Two helices of a minibinder on a histidine phosphatase family protein

The target was a histidine phosphatase family protein from Bacteroidales, and the sequence used may be one domain of it.

Target sequence: MAKTLFILRHAKSSWAESNKSDKDRALKVKGISDIINTARSFAQKVNTLDLIVTSSANRAVHTAVLFAETIGFPPQKIRIEPMVYQADDQELVEMIKRFPNDCHGVMIVGHNPTLTYLANRFLADRIHEFPTSGLVGIVFNVDSWSEISPEKVKTVFRSFDL

The starting binder was a minibinder of 91 residues.

Starting design: QELSEKEKLGLFLVLVNKIIKANEEHIKKTDPDDKAGLDALAEFKKSMIKDIKEEFKDDDEIKETFKKLIKKYPELADELKEAEKSILEYQ

In silico complex, binder last:
Amino acid sequence: MAKTLFILRHAKSSWAESNKSDKDRALKVKGISDIINTARSFAQKVNTLDLIVTSSANRAVHTAVLFAETIGFPPQKIRIEPMVYQADDQELVEMIKRFPNDCHGVMIVGHNPTLTYLANRFLADRIHEFPTSGLVGIVFNVDSWSEISPEKVKTVFRSFDL
Amino acid sequence: QELSEKEKLGLFLVLVNKIIKANEEHIKKTDPDDKAGLDALAEFKKSMIKDIKEEFKDDDEIKETFKKLIKKYPELADELKEAEKSILEYQ
């Protein structure tokens, strides 16, 4: 069976709230519009999503909620995973390898630069930087998340630079 | 559907509460000793409620917003009352 990893950078946050901690910054109006557009495009192309795993940062959870609402995804399948906020790309790979195998499509909502490093572990055509609300999908020809590797990548798509 | 910005925030808080409850249940089932995970979830809850409450002028606006939402969505009345309570009780 195939496993599909979706990597989503949170939507644009407001600089005007600079006296809040990084974790507490809210989304801008433009960020809301951009993530809705990304989610609509996703829904037209993808019919398999079983789990959303999001950083615990308010902007990441807000992005995950807006994405889920736009595509009709059940909020009960949104997992808040605090380690995503501070993890490096190697730690994220280890988390991905432990995803439930009955979940065939899983999305991670997180932050740069870590998401860029994570995606570039698997992409032949490396990306410079995830834009806010940017999405990459990676299809692995594997039966288990524990088996993911660059050599197992079957298909890639991006919501940007393509 | 013609919802005010404050009514949208009220419904958003209902969704956040559902997500938090589902995540608490998941942690308890898969790793019941994960105190760090539960603490991080509680910290997230406080932070999110703070951000939402800051969008309201005062407690009277909160009460009025949730009263309107309950009239519009009586099927969600219990969830709306729970969300209202959580935001009013935040300092």
């Amino acid at each position: 069976m195939a496993k599909t990893l979706f990597i989503l950078r949170h939507a644009k946050s407001s600089w005007a709230e600079s006296n809040k901690s990084d974790k507490d910054r809210a989304l801008k109006v433009k960020g809301i519009s951009d993530i809705i557009n990304t989610a609509r495009s996703f829904a037209q192309k993808v019919n398999t999503l079983d789990l959303i795993v999001t950083s615990s940062a308010n902007r990441a959870v807000h992005t995950a909620v807006l994405f889920a609402e736009t595509i009709g995804f059940p909020p009960q399948k949104i997992r808040i995973e605090p380690m995503v906020y501070q993890a490096d790309d190697q730690e994220l790979v280890e988390m991905i390898k432990r995803f439930p195998n009955d979940c065939h499509g899983v999305m991670i909502v997180g932050h740069n630069p870590t998401l860029t490093y994570l995606a570039n572990r698997f992409l032949a055509d490396r990306i410079h930087e995830f834009p806010t609300s940017g999405l990459v999908g990676i299809v692995f020809n594997v039966d288990s998340w524990s088996e993911i590797s660059p050599e197992k990548v079957k298909t890639v798509f991006r919501s940007f630079d393509l | 559907q013609e919802l005010s910005e404050k009514e949208k925030l009220g419904l958003f808080l209902v969704l956040v509460n559902k997500i938090i409850k589902a995540n608490e249940e998941h942690i308890k089932k898969t790793d019941p000793d994960d105190k760090a995970g539960l603490d991080a979830l509680a910290e997230f809850k406080k932070s999110m409620i703070k951000d939402i409450k800051e969008e309201f002028k005062d407690d009277d606006e909160i009460k009025e917003t949730f009263k309107k939402l309950i009239k519009k969505y009586p099927e969600l009345a219990d969830e709306l009352k729970e969300a209202e309570k959580s935001i009013l009780e935040y300092q």

Every structure and every outcome below was computed by a model; none was measured.

The binder met the target through its first two helices. Helix 1 laid F12 against the target's H62 and V65, L15 against E69, and I19 against P75, I78 and I80. N23 of the same helix hydrogen-bonded through its side chain to the backbone of the target's I78 and I80. Helix 2 set F44 on V61 and I80, while S47 and D51 hydrogen-bonded to N58. The site was thus a greasy patch with a polar margin, where the target's K20 formed salt bridges with the binder's D51 and E54.

The first mutant joined F12V + E54V. F12 had rested on the target's H62 and V65, and E54 had paired with K20. The mutant was predicted to bind less avidly than the working design, which was kept. V12 still reached H62 and V65, but V54 made no lasting contact, the pose moved, and D51 also lost its salt bridge with K20. A likely reason is that valine, having no charge, could not answer the target's lysine.

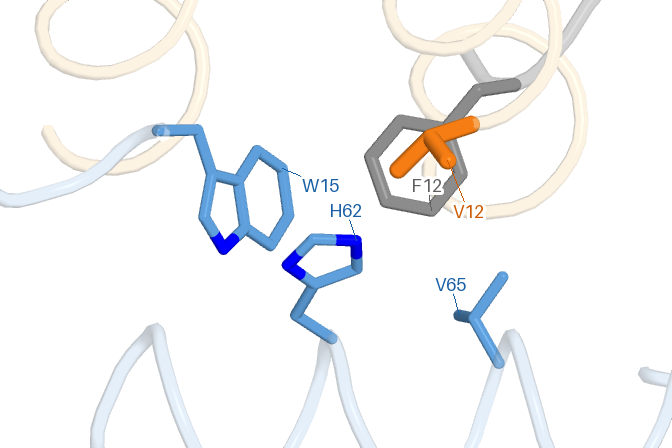
F12V, with the old side chain in gray, the new one in orange and the target's W15, H62 and V65 in blue. Throughout, dashed lines are the polar contacts of just the one model drawn; the discussion ignores those that don't recur across predictions.

The next mutant carried H26A + F44K + E54R. H26 had lain on the target's R79, F44 on V61 and I80, and E54 had paired with K20. In the model this set was strongly destabilizing for binding, and the working design stood. K44 found hydrogen bonds to N58 and to the backbone of S56 but gave up V61 and I80. A26 touched nothing lasting, and D51 lost its salt bridge. R54 probably hurt by bringing positive charge toward K20, though the three substitutions were not separated.

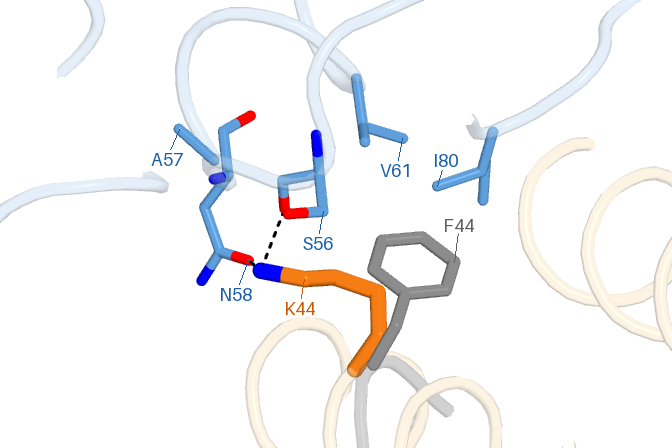
F44K beside the target's S56, A57, N58, V61 and I80.

F12Y + I19V came next, with F12 on the target's H62 and V65 and I19 on P75, I78 and I80. When this mutant was modeled, the complex was stabilized, and it became the working design. Y12 kept both neighbors and added a side-chain hydrogen bond to the backbone of H62. V19 kept all three of its contacts. The tyrosine hydroxyl plausibly helped by adding a polar contact without costing the ring, but the pair was tested only together.

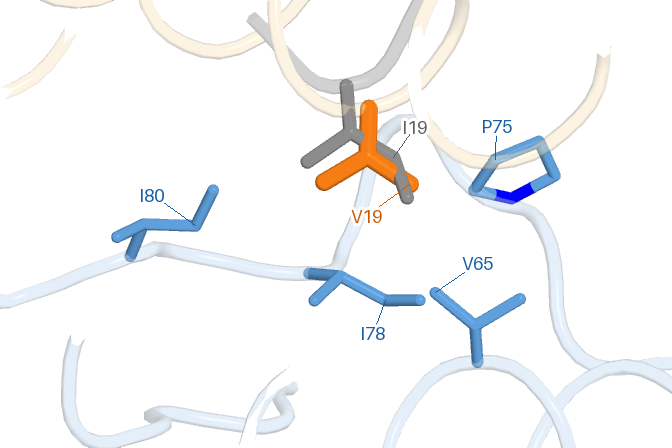
I19V beside the target's V65, P75, I78 and I80.

The N23H + F44I mutant altered both helices. N23 had hydrogen-bonded to the backbone of the target's I78 and I80, and F44 had nestled among S56, N58, V61 and I80. The change seemed to hurt badly, by the model's reckoning, and the working design was unchanged. The model did not settle on a trustworthy arrangement, so no new contacts can be read and the cause stays open.

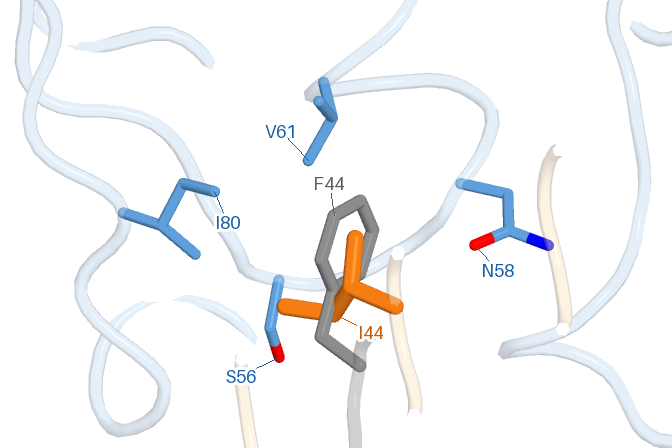
F44I beside the target's S56, N58, V61 and I80.

L15I + F44Y was a milder pair. L15 had rested on the target's V65, and F44 on S56, N58, V61 and I80. The mutant was expected to bind less avidly than the working design, which was retained. I15 actually gained E69 and P75, while Y44 lost only S56 and the binder's K18 let go of P75. One possible reason is that the tyrosine hydroxyl sat poorly near the greasy V61 and I80.

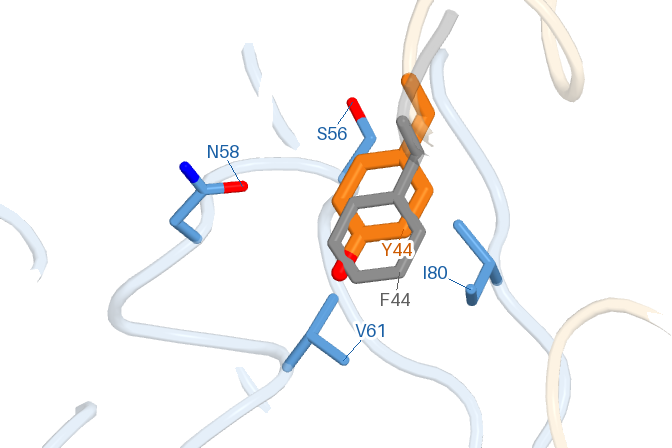
F44Y beside the target's S56, N58, V61 and I80.

In Y12W + M48L, Y12 had lain on the target's H62 and V65 and hydrogen-bonded to the backbone of H62, whereas M48 had only grazed N58. The prediction was strongly destabilizing for binding, and the working design held. W12 still covered H62 and V65 but without the hydrogen bond, and L48 grazed N58 much as methionine had. Losing that polar contact is the likeliest visible cause.

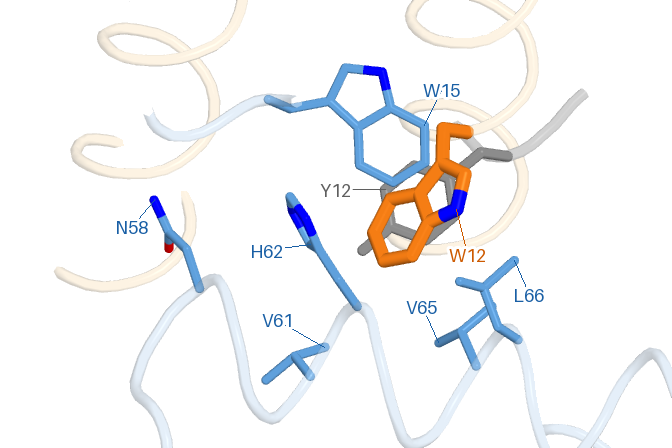
Y12W beside the target's W15, N58, V61, H62, V65 and L66.

L41G + M48Q trimmed one side chain and made another polar. L41 had covered the target's I80, and M48 had brushed N58. When the mutant was modeled, the complex was destabilized, and the working design remained. G41 had only a faint contact with I80, and Q48 brushed H62 instead. The pose moved, costing V19 its contact with I80 and N23 its hydrogen bond to the backbone of I78. Glycine's lack of a side chain probably left I80 poorly covered.

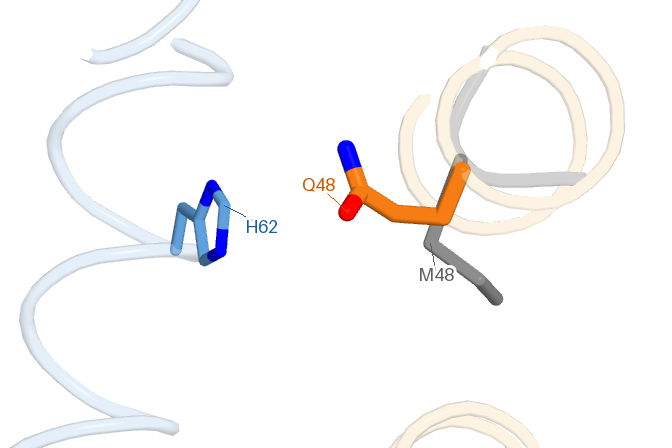
M48Q beside the target's H62, with the old binder laid onto the new pose.

L15F + V19A enlarged one helix 1 residue and shrank another. L15 had met the target's V65, and V19 had met P75, I78 and I80. The change seemed, on prediction, to hurt severely, so the working design was kept. F15 spread over V65, A68, E69 and P75, but A19 kept only P75. Alanine was probably too small to cover I78 and I80.

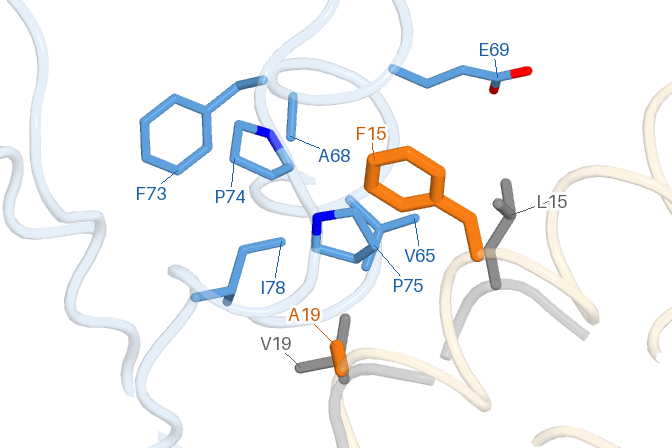
L15F and V19A beside the target's V65, A68, E69, F73, P74, P75 and I78.

The triple mutant Y12F + L15I + L41Y touched three contact residues. Y12 had engaged the target's H62 and V65, L15 had met V65, and L41 had met I80. It was predicted to bind far less avidly than the working design, which stayed in place. No dependable placement emerged for the new side chains, so the contacts offer no explanation.

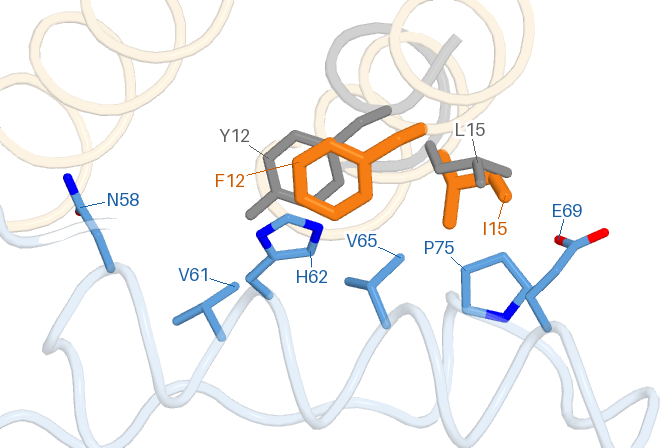
Y12F and L15I beside the target's N58, V61, H62, V65, E69 and P75.

E5L + L9A moved to the start of helix 1, where neither E5 nor L9 had a lasting contact with the target. The model judged the pair stabilizing for binding, and it became the working design. L5 settled on the target's K28 and V29, and A9 on W15. Greasy leucine probably suited V29 better than charged glutamate did, though the credit cannot be divided between the two substitutions.

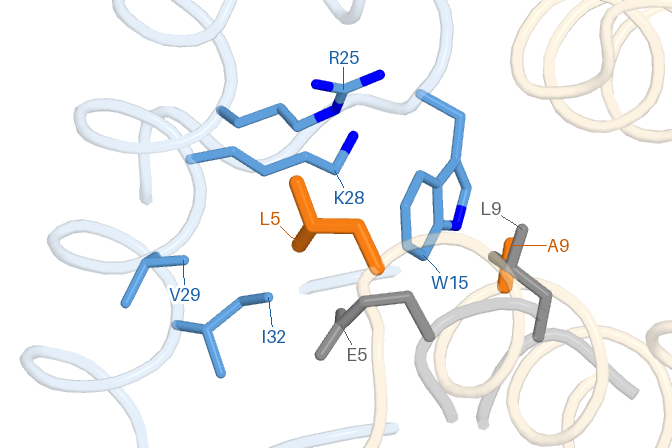
E5L and L9A beside the target's W15, R25, K28, V29 and I32.

E54Y + E55H removed two acids from helix 2. E54 had made slight contact with the target's K20, and E55 with W15. When the mutant was modeled, the complex was destabilized, and the working design carried on. Neither Y54 nor H55 held a lasting contact, and L5 lost K28. The loss of negative charge near K20 may explain part of this.

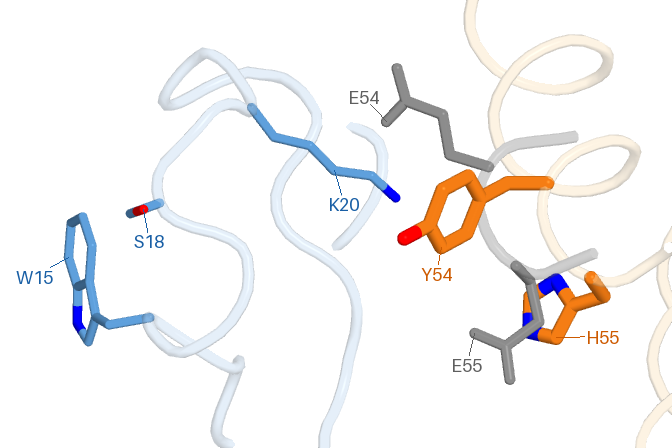
E54Y and E55H beside the target's W15, S18 and K20.

K8M + A22K changed two helix 1 residues. K8 had brushed the target's I32, and A22 had sat against Q76. The change seemed to hurt, as predicted binding weakened, and the working design stood. M8 brushed W15 and I32, and K22 still lay on Q76. These contacts do not account for the result.

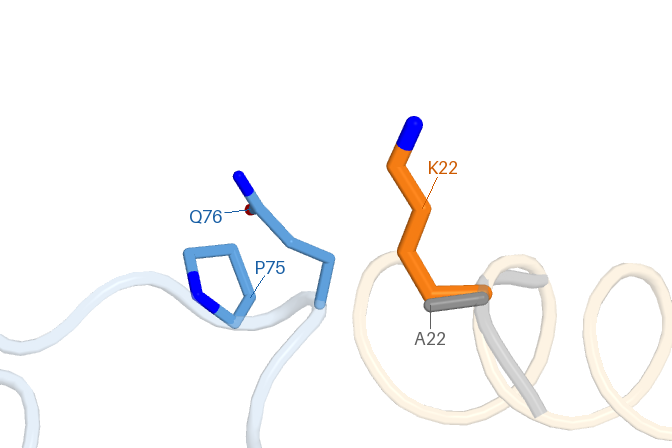
A22K beside the target's P75 and Q76.

K28R + F44V + M48I came next. The binder's K28 had no lasting contact, F44 had met the target's S56, N58, V61 and I80, and M48 had grazed N58. The mutant was predicted to bind more avidly than the working design and replaced it. V44 kept S56 and I80, while I48 took up V61. R28 still touched nothing lasting, S47 gained a hydrogen bond from its own backbone to N58, and D51 met A26. Perhaps the smaller V44 left V61 to I48, but the three were not tested apart.

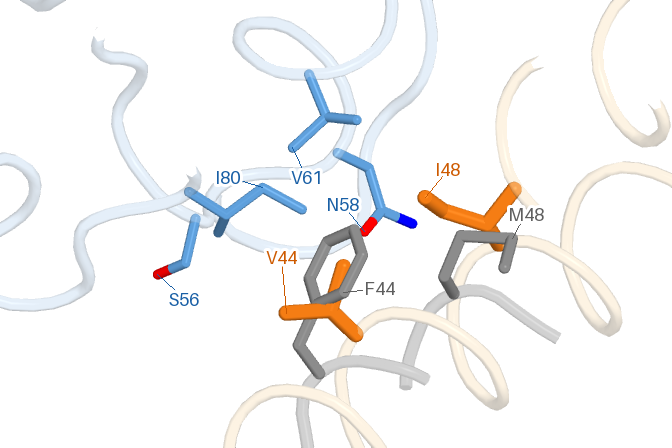
F44V and M48I beside the target's S56, N58, V61 and I80.

L15F + A40Y added two aromatic rings. L15 had rested on the target's V65 and E69, and A40 had made slight contact with P82. The model called the pair neutral for binding, and the working design was left as it was. F15 reached V65, A68, E69, P75 and I78, and Y40 hydrogen-bonded to S56 and lay on P82. Yet V44 lost I80, S47 lost its hydrogen bond to D24, and D51 lost its salt bridge with K20. Those losses may have offset the new contacts.

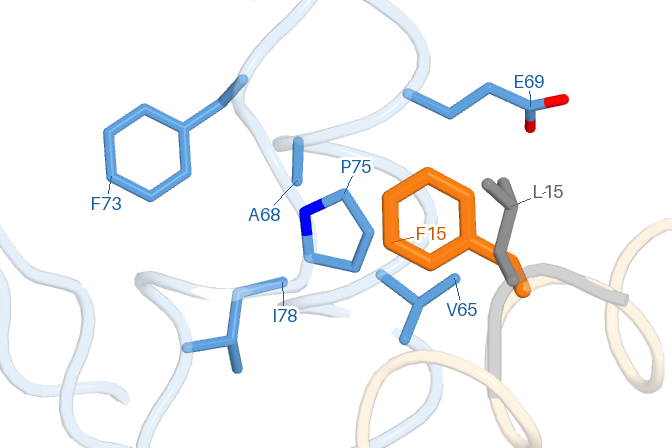
L15F beside the target's V65, A68, E69, F73, P75 and I78.

In Y12S + V44I, Y12 had held the target's H62 and V65, with its hydrogen bond to the backbone of H62, and V44 had met S56 and I80. When this mutant was modeled, the complex was strongly destabilized, and the working design was retained. S12 only skimmed V65 and L66, I44 kept S56 alone, and S47 lost its hydrogen bonds to D24 and from its backbone to N58. Serine, small and without a ring, probably could not fill tyrosine's place.

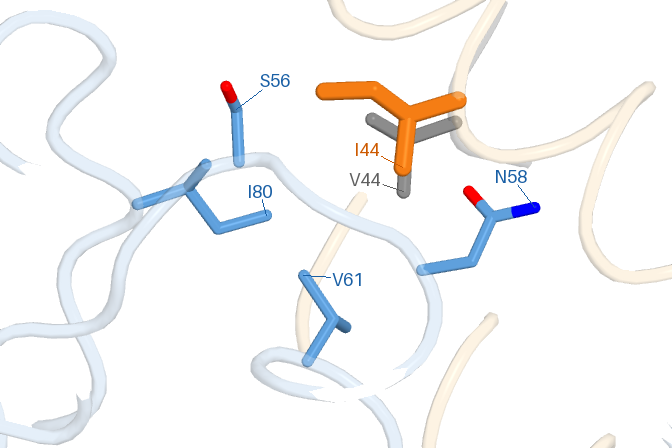
V44I beside the target's S56, N58, V61 and I80.

The best design overall was therefore the one reached with K28R + F44V + M48I. It also carried F12Y, I19V, E5L and L9A, and it was predicted to bind far better than the starting design.

Best design: QELSLKEKAGLYLVLVNKVIKANEEHIRKTDPDDKAGLDALAEVKKSIIKDIKEEFKDDDEIKETFKKLIKKYPELADELKEAEKSILEYQ

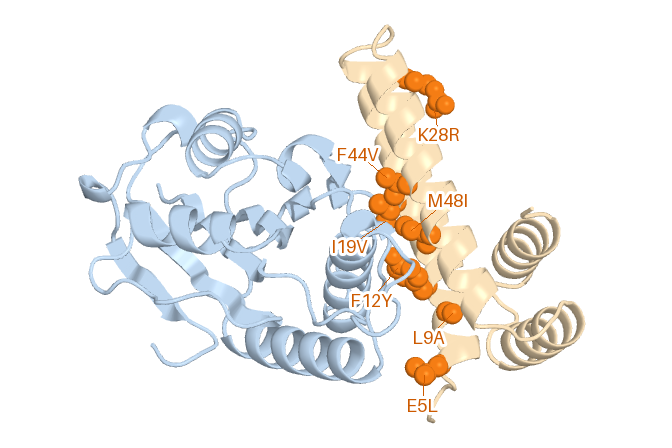
The whole complex, with the target pale blue, the binder pale orange and the side chains that differ from the start as orange spheres.

What the predictions favor is a greasy helix pair with a few well-placed polar groups. At position 12 they favor tyrosine, which covers the target's H62 and V65 and bonds to the backbone of H62. Valine, tryptophan, phenylalanine and serine there all came in losing sets. Position 19 calls for a branched aliphatic side chain against P75, I78 and I80, and alanine looks too small. Leucine suits position 41, over I80, better than glycine or tyrosine appeared to.

Positions 44 and 48 are best read together: valine and isoleucine succeeded as a pair, while lysine at 44 and glutamine at 48 appeared only in weaker mutants. At position 15 leucine serves well, and phenylalanine's wider reach brought no predicted gain. Leucine at 5 and alanine at 9 are favored together.

Around the target's K20, acids at 51 and 54 fit the charge, and valine, arginine and tyrosine at 54 all came in weaker mutants. N23 is worth keeping for its bonds to the backbone of I78 and I80, as is S47 for its bonds to D24 and N58. Since nearly every lesson comes from combined substitutions, each is a leaning to test singly. New contacts are no guarantee either, if they cost established ones.